Client: The target is a tail assembly chaperone from an uncultured Caudovirales phage, with this sequence: MEFDLPGIDVKTLADTGVWMTVKQFDSDEPLLDKKGKPVRLKLLGPDSDVYRDFARAQIRKRLTNDAAGTTQAVPDFDDIDRETNILFAKLTVAWEGINSTDGKPVPYTQEDALKLFAAFPVLREQLDRFVNERANFLKASSKS

The starting design is a 75-residue minibinder: GLEEVIERLRRRGREMAHSPVAFALSLAYTAERVFDRFGDEAIEAFEELAEEAEREGLMGDNAMLEEAVEQYRAR

Backbone model:
């Protein structure tokens, strides 16, 4: 028997994805491609199985590194930055309005998503804040 | 010690102000090592740090930190 409590359901949309419209720097205006279409990413949420599976895999990895005898409990900045980009690439499942320099659409792949986030920190920042907010994945508020 | 870890995490939060998820990962990765060493004192300190970070807009809900706390307390 399945349950239906949509007002507190943050998992269904987290597992299926929600579209985020990319905004221009320091603006609420949509970022548009050269054809005038909005740039959008479809993102999984923090309650998704993908997110939780990533966390568990990183816990196992950290225990192995801890066995190497490090005395520093807080991970290196660059290692965390890299791991975060890997997580974001796994949470990105589709995009629209991402074009190559010759103007042709780039098909979505996780490998290219990783390159995109490395190249455009402002995009990564918007994605980070979007994914970090569970309310964006609340079933009753999926109209955004 | 624990105070040094907490202060380093505060510094990390300022360094990662533009990336709340990265800061949340830093806390979660640190938590299990520190909870095992210092017990409930560390949990209280991390919960206070997370509340402080949330008030400052440096982090939102941290599902991985919440899970780490729950797993430690269930032991």
């Amino acid at each position: 028997m399945e349950f239906d409590l949509p007002g507190i359901d943050v998992k269904t949309l987290a597992d299926t994805g929600v579209w985020m419209t990319v905004k221009q720097f320091d603006s609420d205006e949509p970022l548009l491609d050269k054809k005038g279409k909005p740039v959008r990413l479809k993102l999984l949420g923090p309650d998704s199985d993908v997110y939780r599976d990533f966390a568990r895999a990183q816990i196992r990895k950290r225990l192995t590194n801890d066995a190497a005898g490090t005395t520093q409990a807080v991970p290196d900045f660059d290692d965390i930055d890299r791991e975060t980009n890997i997580l974001f690439a796994k949470l990105t499942v589709a995009w629209e309005g991402i074009n190559s320099t010759d103007g042709k659409p780039v098909p979505y792949t996780q490998e290219d998503a990783l390159k995109l986030f490395a190249a455009f920190p402002v995009l990564r920042e918007q994605l980070d804040r979007f994914v970090n907010e569970r309310a964006n994945f609340l079933k009753a508020s999926s109209k955004s | 010690g624990l105070e040094e870890v907490i202060e380093r995490l505060r510094r990390r939060g300022r360094e990662m102000a533009h990336s709340p998820v990265a800061f949340a990962l830093s806390l979660a990765y640190t938590a299990e090592r520190v909870f095992d060493r210092f017990g409930d004192e560390a949990i209280e300190a991390f919960e206070e740090l997370a509340e402080e970070a949330e008030r400052e807009g440096l982090m939102g809900d941290n599902a991985m930190l919440e899970e780490a706390v729950e797993q430690y307390r269930a032991r």

Where do they meet?

Consultant: Binder helix 1 lies along the target loop around V74, and helix 4 meets target Y51, A55 and R56. Helix 2 runs from target D128 and F88, past I80 and T84, to R62 and A73. Every structure and effect I describe is computed by prediction, not measured.

Client: How does T30F compare with the running best, the starting design, in predicted affinity?

Consultant: It falls far short. Binder T30, on helix 2, rests against target A73, and the mutant has no reliable pose. The ring may be too large to fit beside that loop.

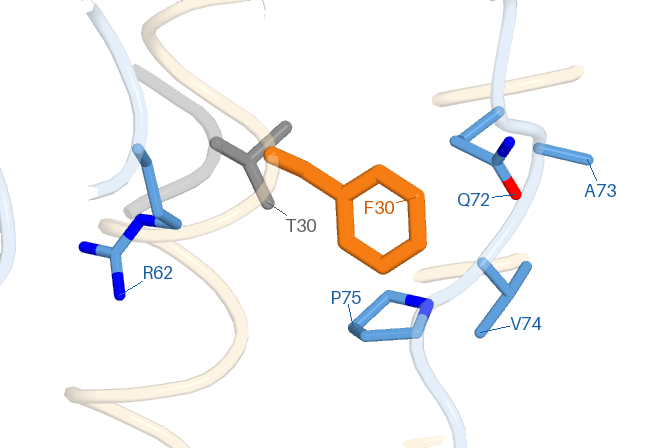
T30F beside target A73, V74 and P75, with the old side chain gray, the new one orange and target residues blue. Here and below, any dashes link polar atoms that lie close in one sampled model; some don't hold up in repeat predictions, and the text doesn't count them.

Client: Should T30D be avoided?

Consultant: Yes, predicted binding drops sharply, again without a dependable pose. Aspartate is about threonine's size, so bulk cannot explain both results. The spot by target A73 probably needs something both small and uncharged.

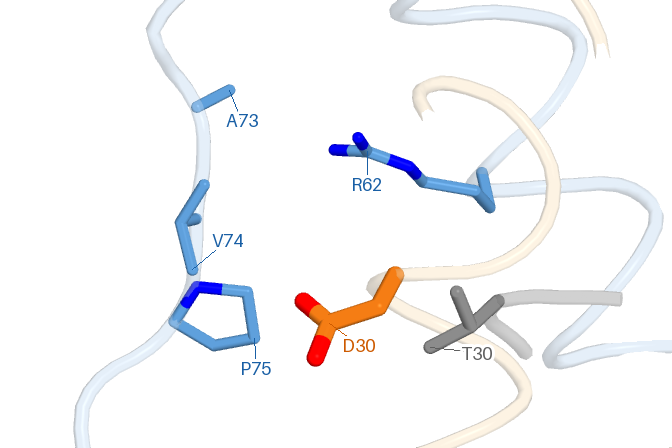
T30D with target R62, A73, V74 and P75.

Client: Could L25D cost the binder some of its modelled grip?

Consultant: Yes, the predicted grip loosens greatly, and the pose becomes uncertain. Binder L25, on helix 2, covers target I80 and T84. Aspartate would remove that hydrophobic cover and probably bury a charge.

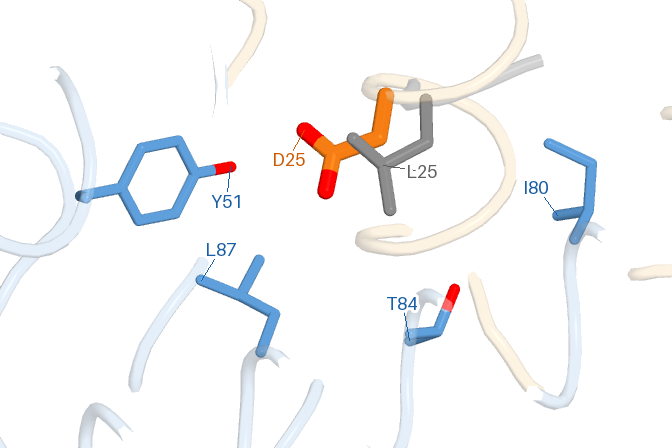
L25D laid onto the earlier design's pose, with target Y51, I80, T84 and L87.

Client: How would you characterise the impact of R8Y on the bound state?

Consultant: It is predicted to be strongly destabilised. Binder R8, on helix 1, lies against target V74, and the mutant cannot be placed with confidence. A rigid ring may follow the loop less well than arginine's flexible chain.

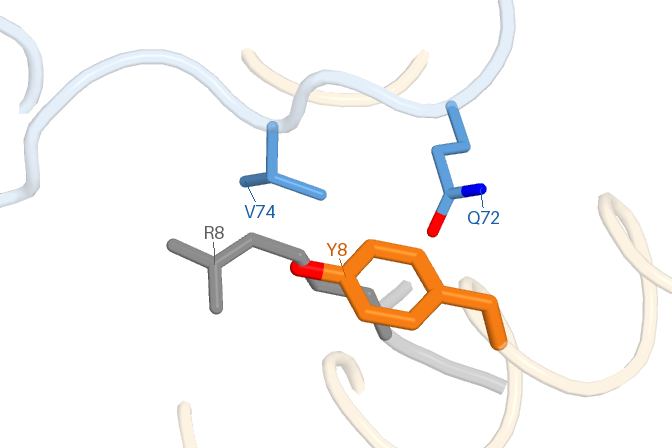
R8Y beside target Q72 and V74.

Client: Where does S26L stand against the running best?

Consultant: Its predicted affinity is lower. Binder S26, on helix 2, only grazes target P75 and I80, which might suggest a gap to fill. Yet leucine yields no trustworthy pose, so the space may be too tight for it.

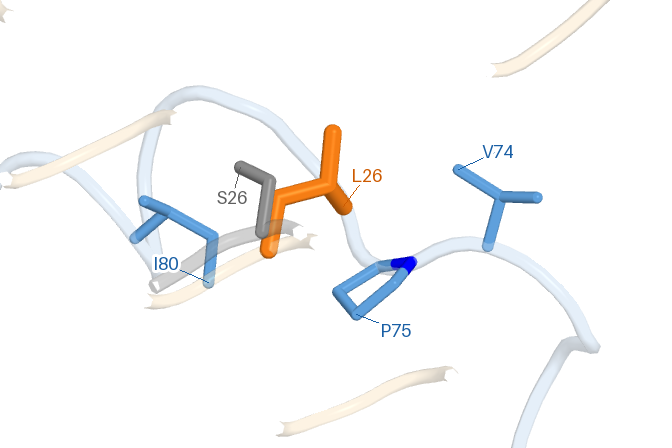
S26L with target V74, P75 and I80.

Client: Is L25T one to avoid?

Consultant: Yes, predicted binding drops, though less than with aspartate, and the pose is again uncertain. Threonine is uncharged but short and polar. Both replacements suggest that the target surface around I80 and T84 favors a sizeable hydrophobic partner.

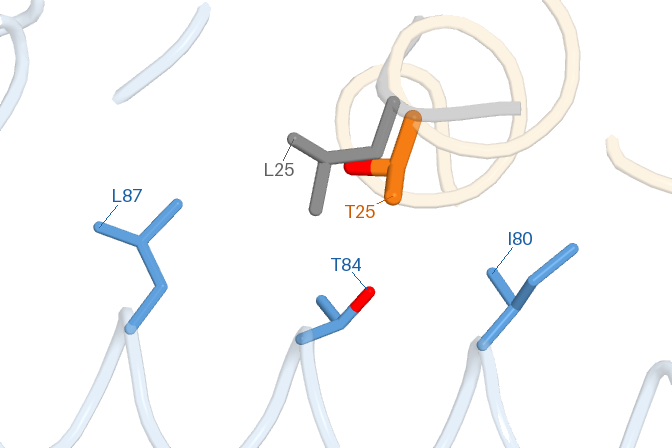
L25T near target I80, T84 and L87.

Client: Could S19Q loosen the binder's hold?

Consultant: No, the predicted hold tightens greatly, and this becomes the running best. Binder S19, in the loop before helix 2, hydrogen bonds to target D128. The longer glutamine instead bonds to target R124 and lies against E125.

Nearby, binder A22 gains a backbone hydrogen bond to D128 and P20 packs against it, while binder A17 loses its bond to target R129. The gain may reflect this local reseating as much as the glutamine's own contacts.

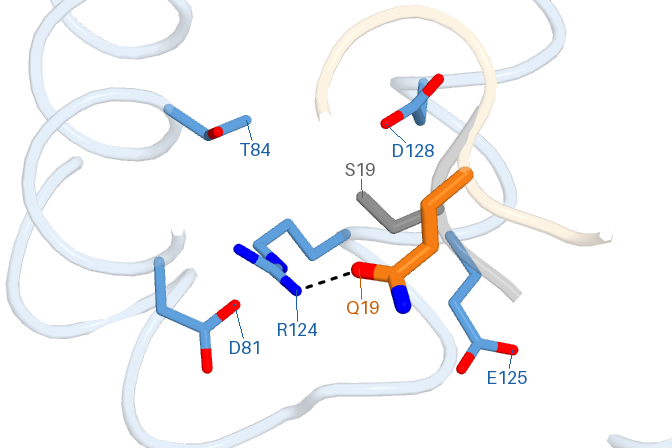
S19Q with target R124, E125 and D128.

Client: What does V21T do to the bound state?

Consultant: Its predicted stability is essentially unaltered, so valine stays. Binder V21, near the start of helix 2, touches target F88, D128 and N132, and its backbone bonds to D128. Similarly shaped threonine keeps the F88 contact and backbone bond, and a new hydrogen bond to D128 may offset the lost packing.

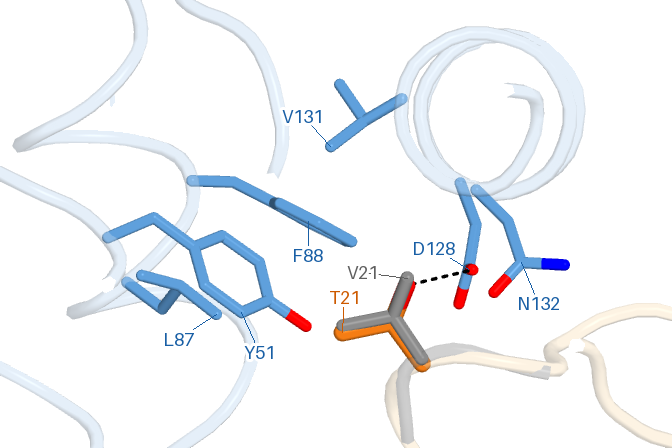
V21T among target F88, D128 and N132.

Client: How does S26T compare with the running best?

Consultant: It matches it closely in predicted affinity and is not carried forward. Binder S26 now sits against target I80, as does the threonine. One extra methyl group seems to fit where leucine does not.

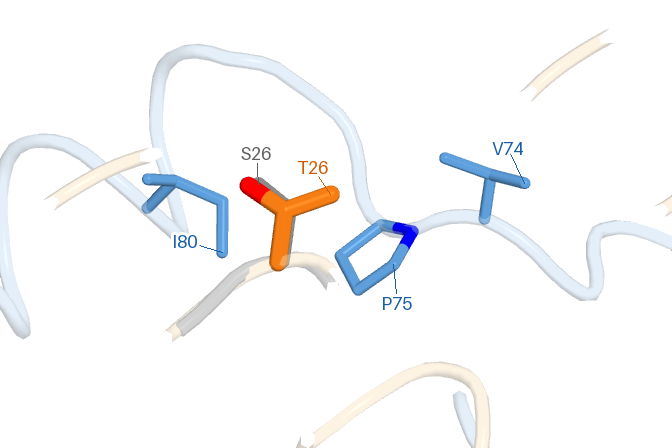
S26T beside target V74, P75 and I80.

Client: Should R33Y be avoided?

Consultant: Yes, predicted binding drops steeply. Binder R33, on helix 2, packs against target A73 and hydrogen bonds to its backbone. Tyrosine touches target Q72, A73 and V74 but loses that bond. Binder L9 also leaves target V74, and binder R12 loses its bond to the target's P75 backbone. The ring probably disturbs how the whole loop is held.

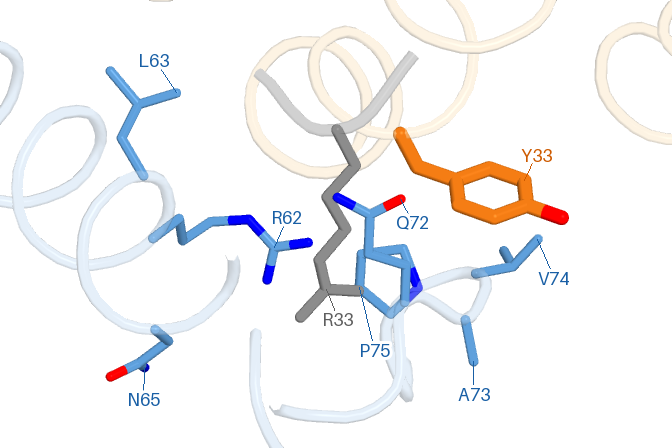
R33Y with target R62, Q72, A73 and V74.

Client: Could L9Y cost the binder some grip?

Consultant: Yes, the modelled grip loosens greatly. Binder L9, on helix 1, packs against target V74, whereas tyrosine finds no lasting contact. Binder R12 again loses its bond to target P75, which suggests that the larger ring unsettles helix 1 against the loop.

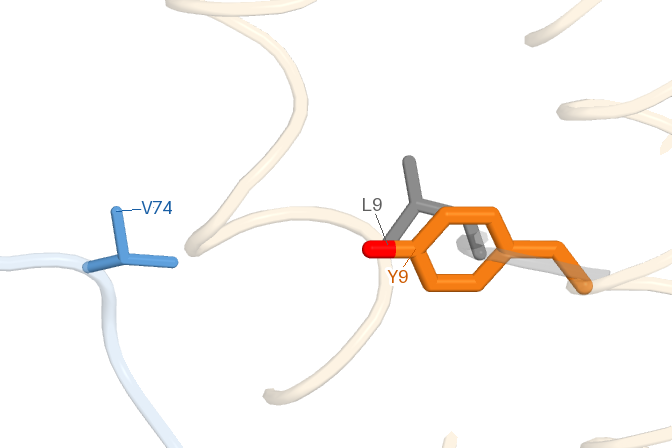
L9Y near target V74.

Client: How does V21H affect the bound state?

Consultant: It is predicted to be destabilised. Histidine keeps valine's contacts, reaches target Y51 and V131, and adds hydrogen bonds to Y51 and D128, so the contacts do not explain the loss. Since threonine is tolerated, the larger ring may be crowded or costly to bury.

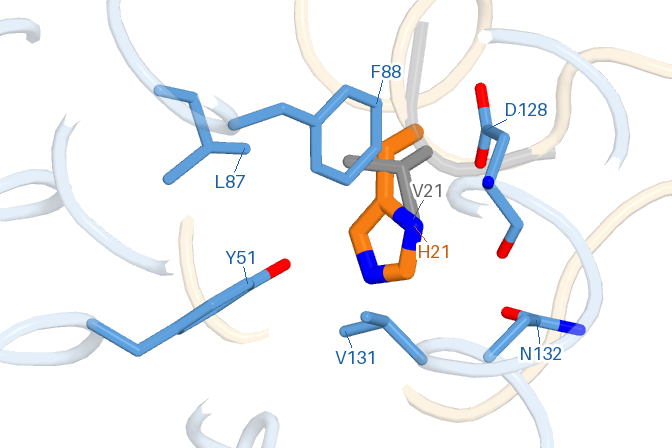
V21H among target Y51, F88, D128, V131 and N132.

Client: How does A28L measure up to the running best?

Consultant: It falls far short in predicted affinity. Binder A28, on helix 2, only brushes target I59, while leucine presses against both A55 and I59. On binder helix 4, M64 loses target F54 and A63 loses target R52, although E67 gains a salt bridge to R52. The added bulk may push that helix out of position.

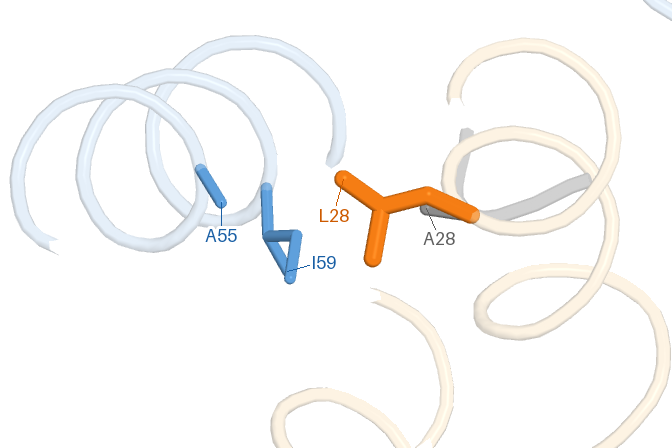
A28L against target A55 and I59.

Client: Should M64F be avoided?

Consultant: No, it boosts predicted binding and joins S19Q in the running best. Binder M64, on helix 4, lies against target Y51, F54 and A55, and phenylalanine keeps the same partners. A rigid aromatic ring probably fits this aromatic patch better than flexible methionine.

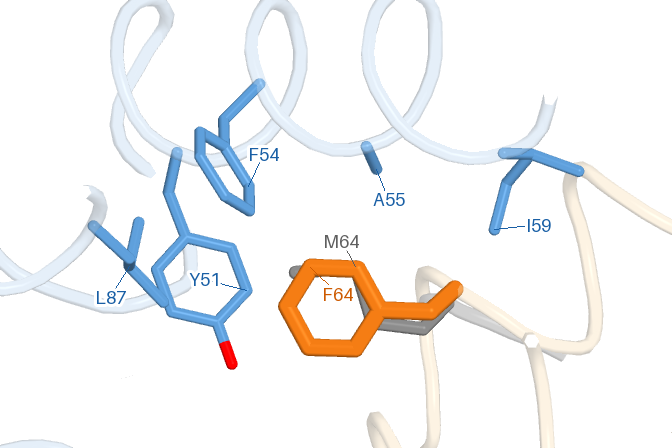
M64F with target Y51, F54 and A55.

Client: Could E32V weaken the binder's grip?

Consultant: No, the predicted grip tightens, and this replacement is kept too. Binder E32, on helix 2, forms a salt bridge with target R62 in the starting design, but by now only rests against I59. Valine contacts target I59, R62 and L63. A nonpolar side chain likely suits this largely hydrophobic stretch better than an unpaired charge.

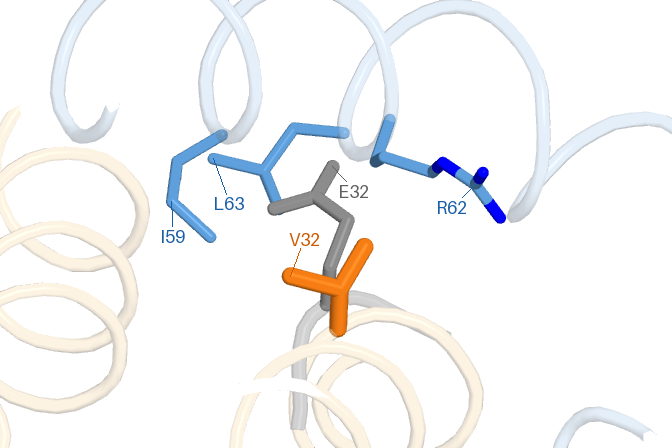
E32V against target I59, R62 and L63.

Client: How would you characterise the effect of A22R on the bound state?

Consultant: Predicted stability hardly changes, so alanine stays. Binder A22, on helix 2, bonds to target D128 through its backbone. Arginine keeps that bond, touches target F77 and forms a salt bridge with D81, while binder E15 loses F77. The cost of ordering a long, charged side chain may cancel the gains.

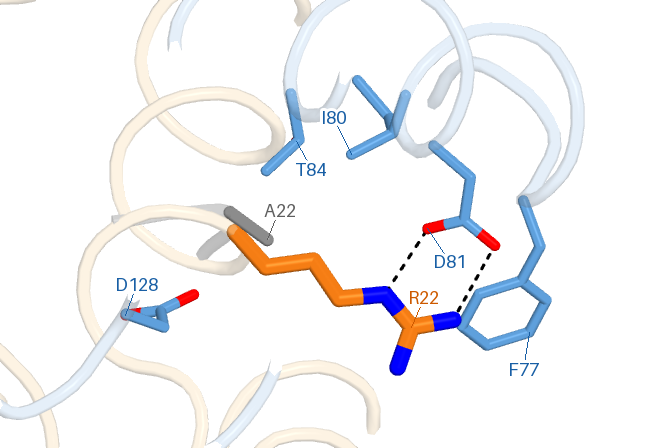
A22R with target F77, D81 and D128.

Client: How does L9I compare with the running best?

Consultant: The two are close in predicted affinity, and leucine is retained. Isoleucine preserves the contact with target V74 that tyrosine loses, so a medium-sized aliphatic side chain seems to be what matters.

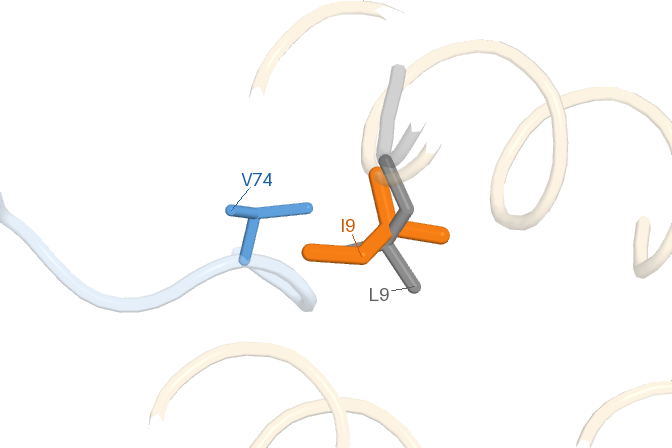
L9I beside target V74.

Client: Should E15A be avoided?

Consultant: Not necessarily; it is predicted to be neutral, and is not adopted. Binder E15, on helix 1, leans on target F77. Alanine makes no steady contact, while binder R12 picks up target V74. The glutamate's contact appears dispensable.

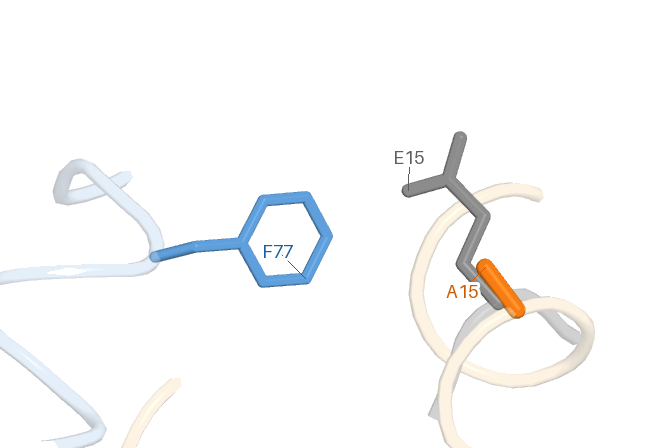
E15A near target F77.

Client: Could Q19S cost the binder some of its hold?

Consultant: No, the predicted hold stays about as before, and glutamine remains. Binder Q19 now only rests against target E125, without its bond to R124, and serine just skims E125 and D128. This reverses a replacement that earlier gives a large gain. The contacts do not settle why, but with M64F and E32V present, the interface may depend less on this loop.

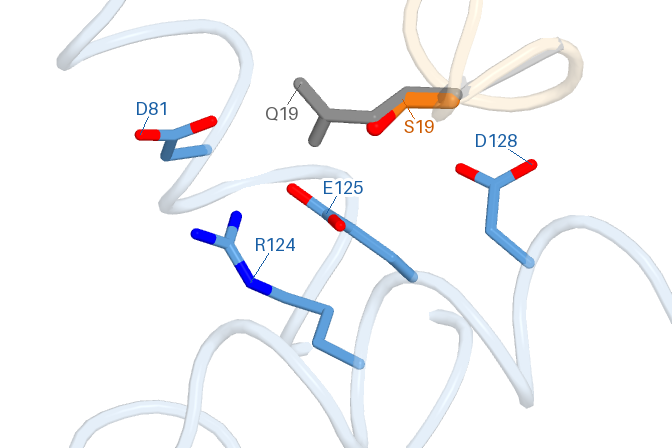
Q19S with target R124, E125 and D128.

Client: Which design is best overall?

Consultant: S19Q/E32V/M64F, which has a confidently modelled interface and is predicted to bind far better than the start. Its sequence is: GLEEVIERLRRRGREMAHQPVAFALSLAYTAVRVFDRFGDEAIEAFEELAEEAEREGLMGDNAFLEEAVEQYRAR

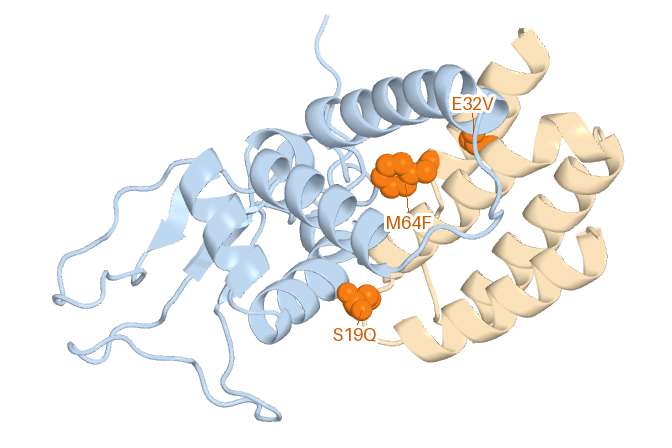
The whole final complex, with the target pale blue, the binder pale orange and side chains that differ from the start as orange spheres.

Client: What does this target want from a binder?

Consultant: The predictions favor well-fitted hydrophobic side chains against its helices: phenylalanine at binder position 64 for target Y51 and F54, valine at 32 for I59 and L63, and leucine at 25 for the helix carrying I80, E83 and T84. Near target D128, they favor compact valine or threonine at 21, with the backbones of 21 and 22 supplying hydrogen bonds. Glutamine at 19 helps in the starting design but is dispensable later.

Along the target loop around A73 and V74, they favor arginine at binder positions 8 and 33, leucine or isoleucine at 9, and threonine at 30. Positions 15 and 22 tolerate the replacements tried.

They disfavor aromatic rings at binder positions 8, 9, 21, 30 and 33, leucine in place of the small residues at 26 and 28, aspartate at 25 or 30, and threonine at 25. Extra contacts alone do not raise predicted affinity; a side chain apparently has to fit without unseating its neighbours.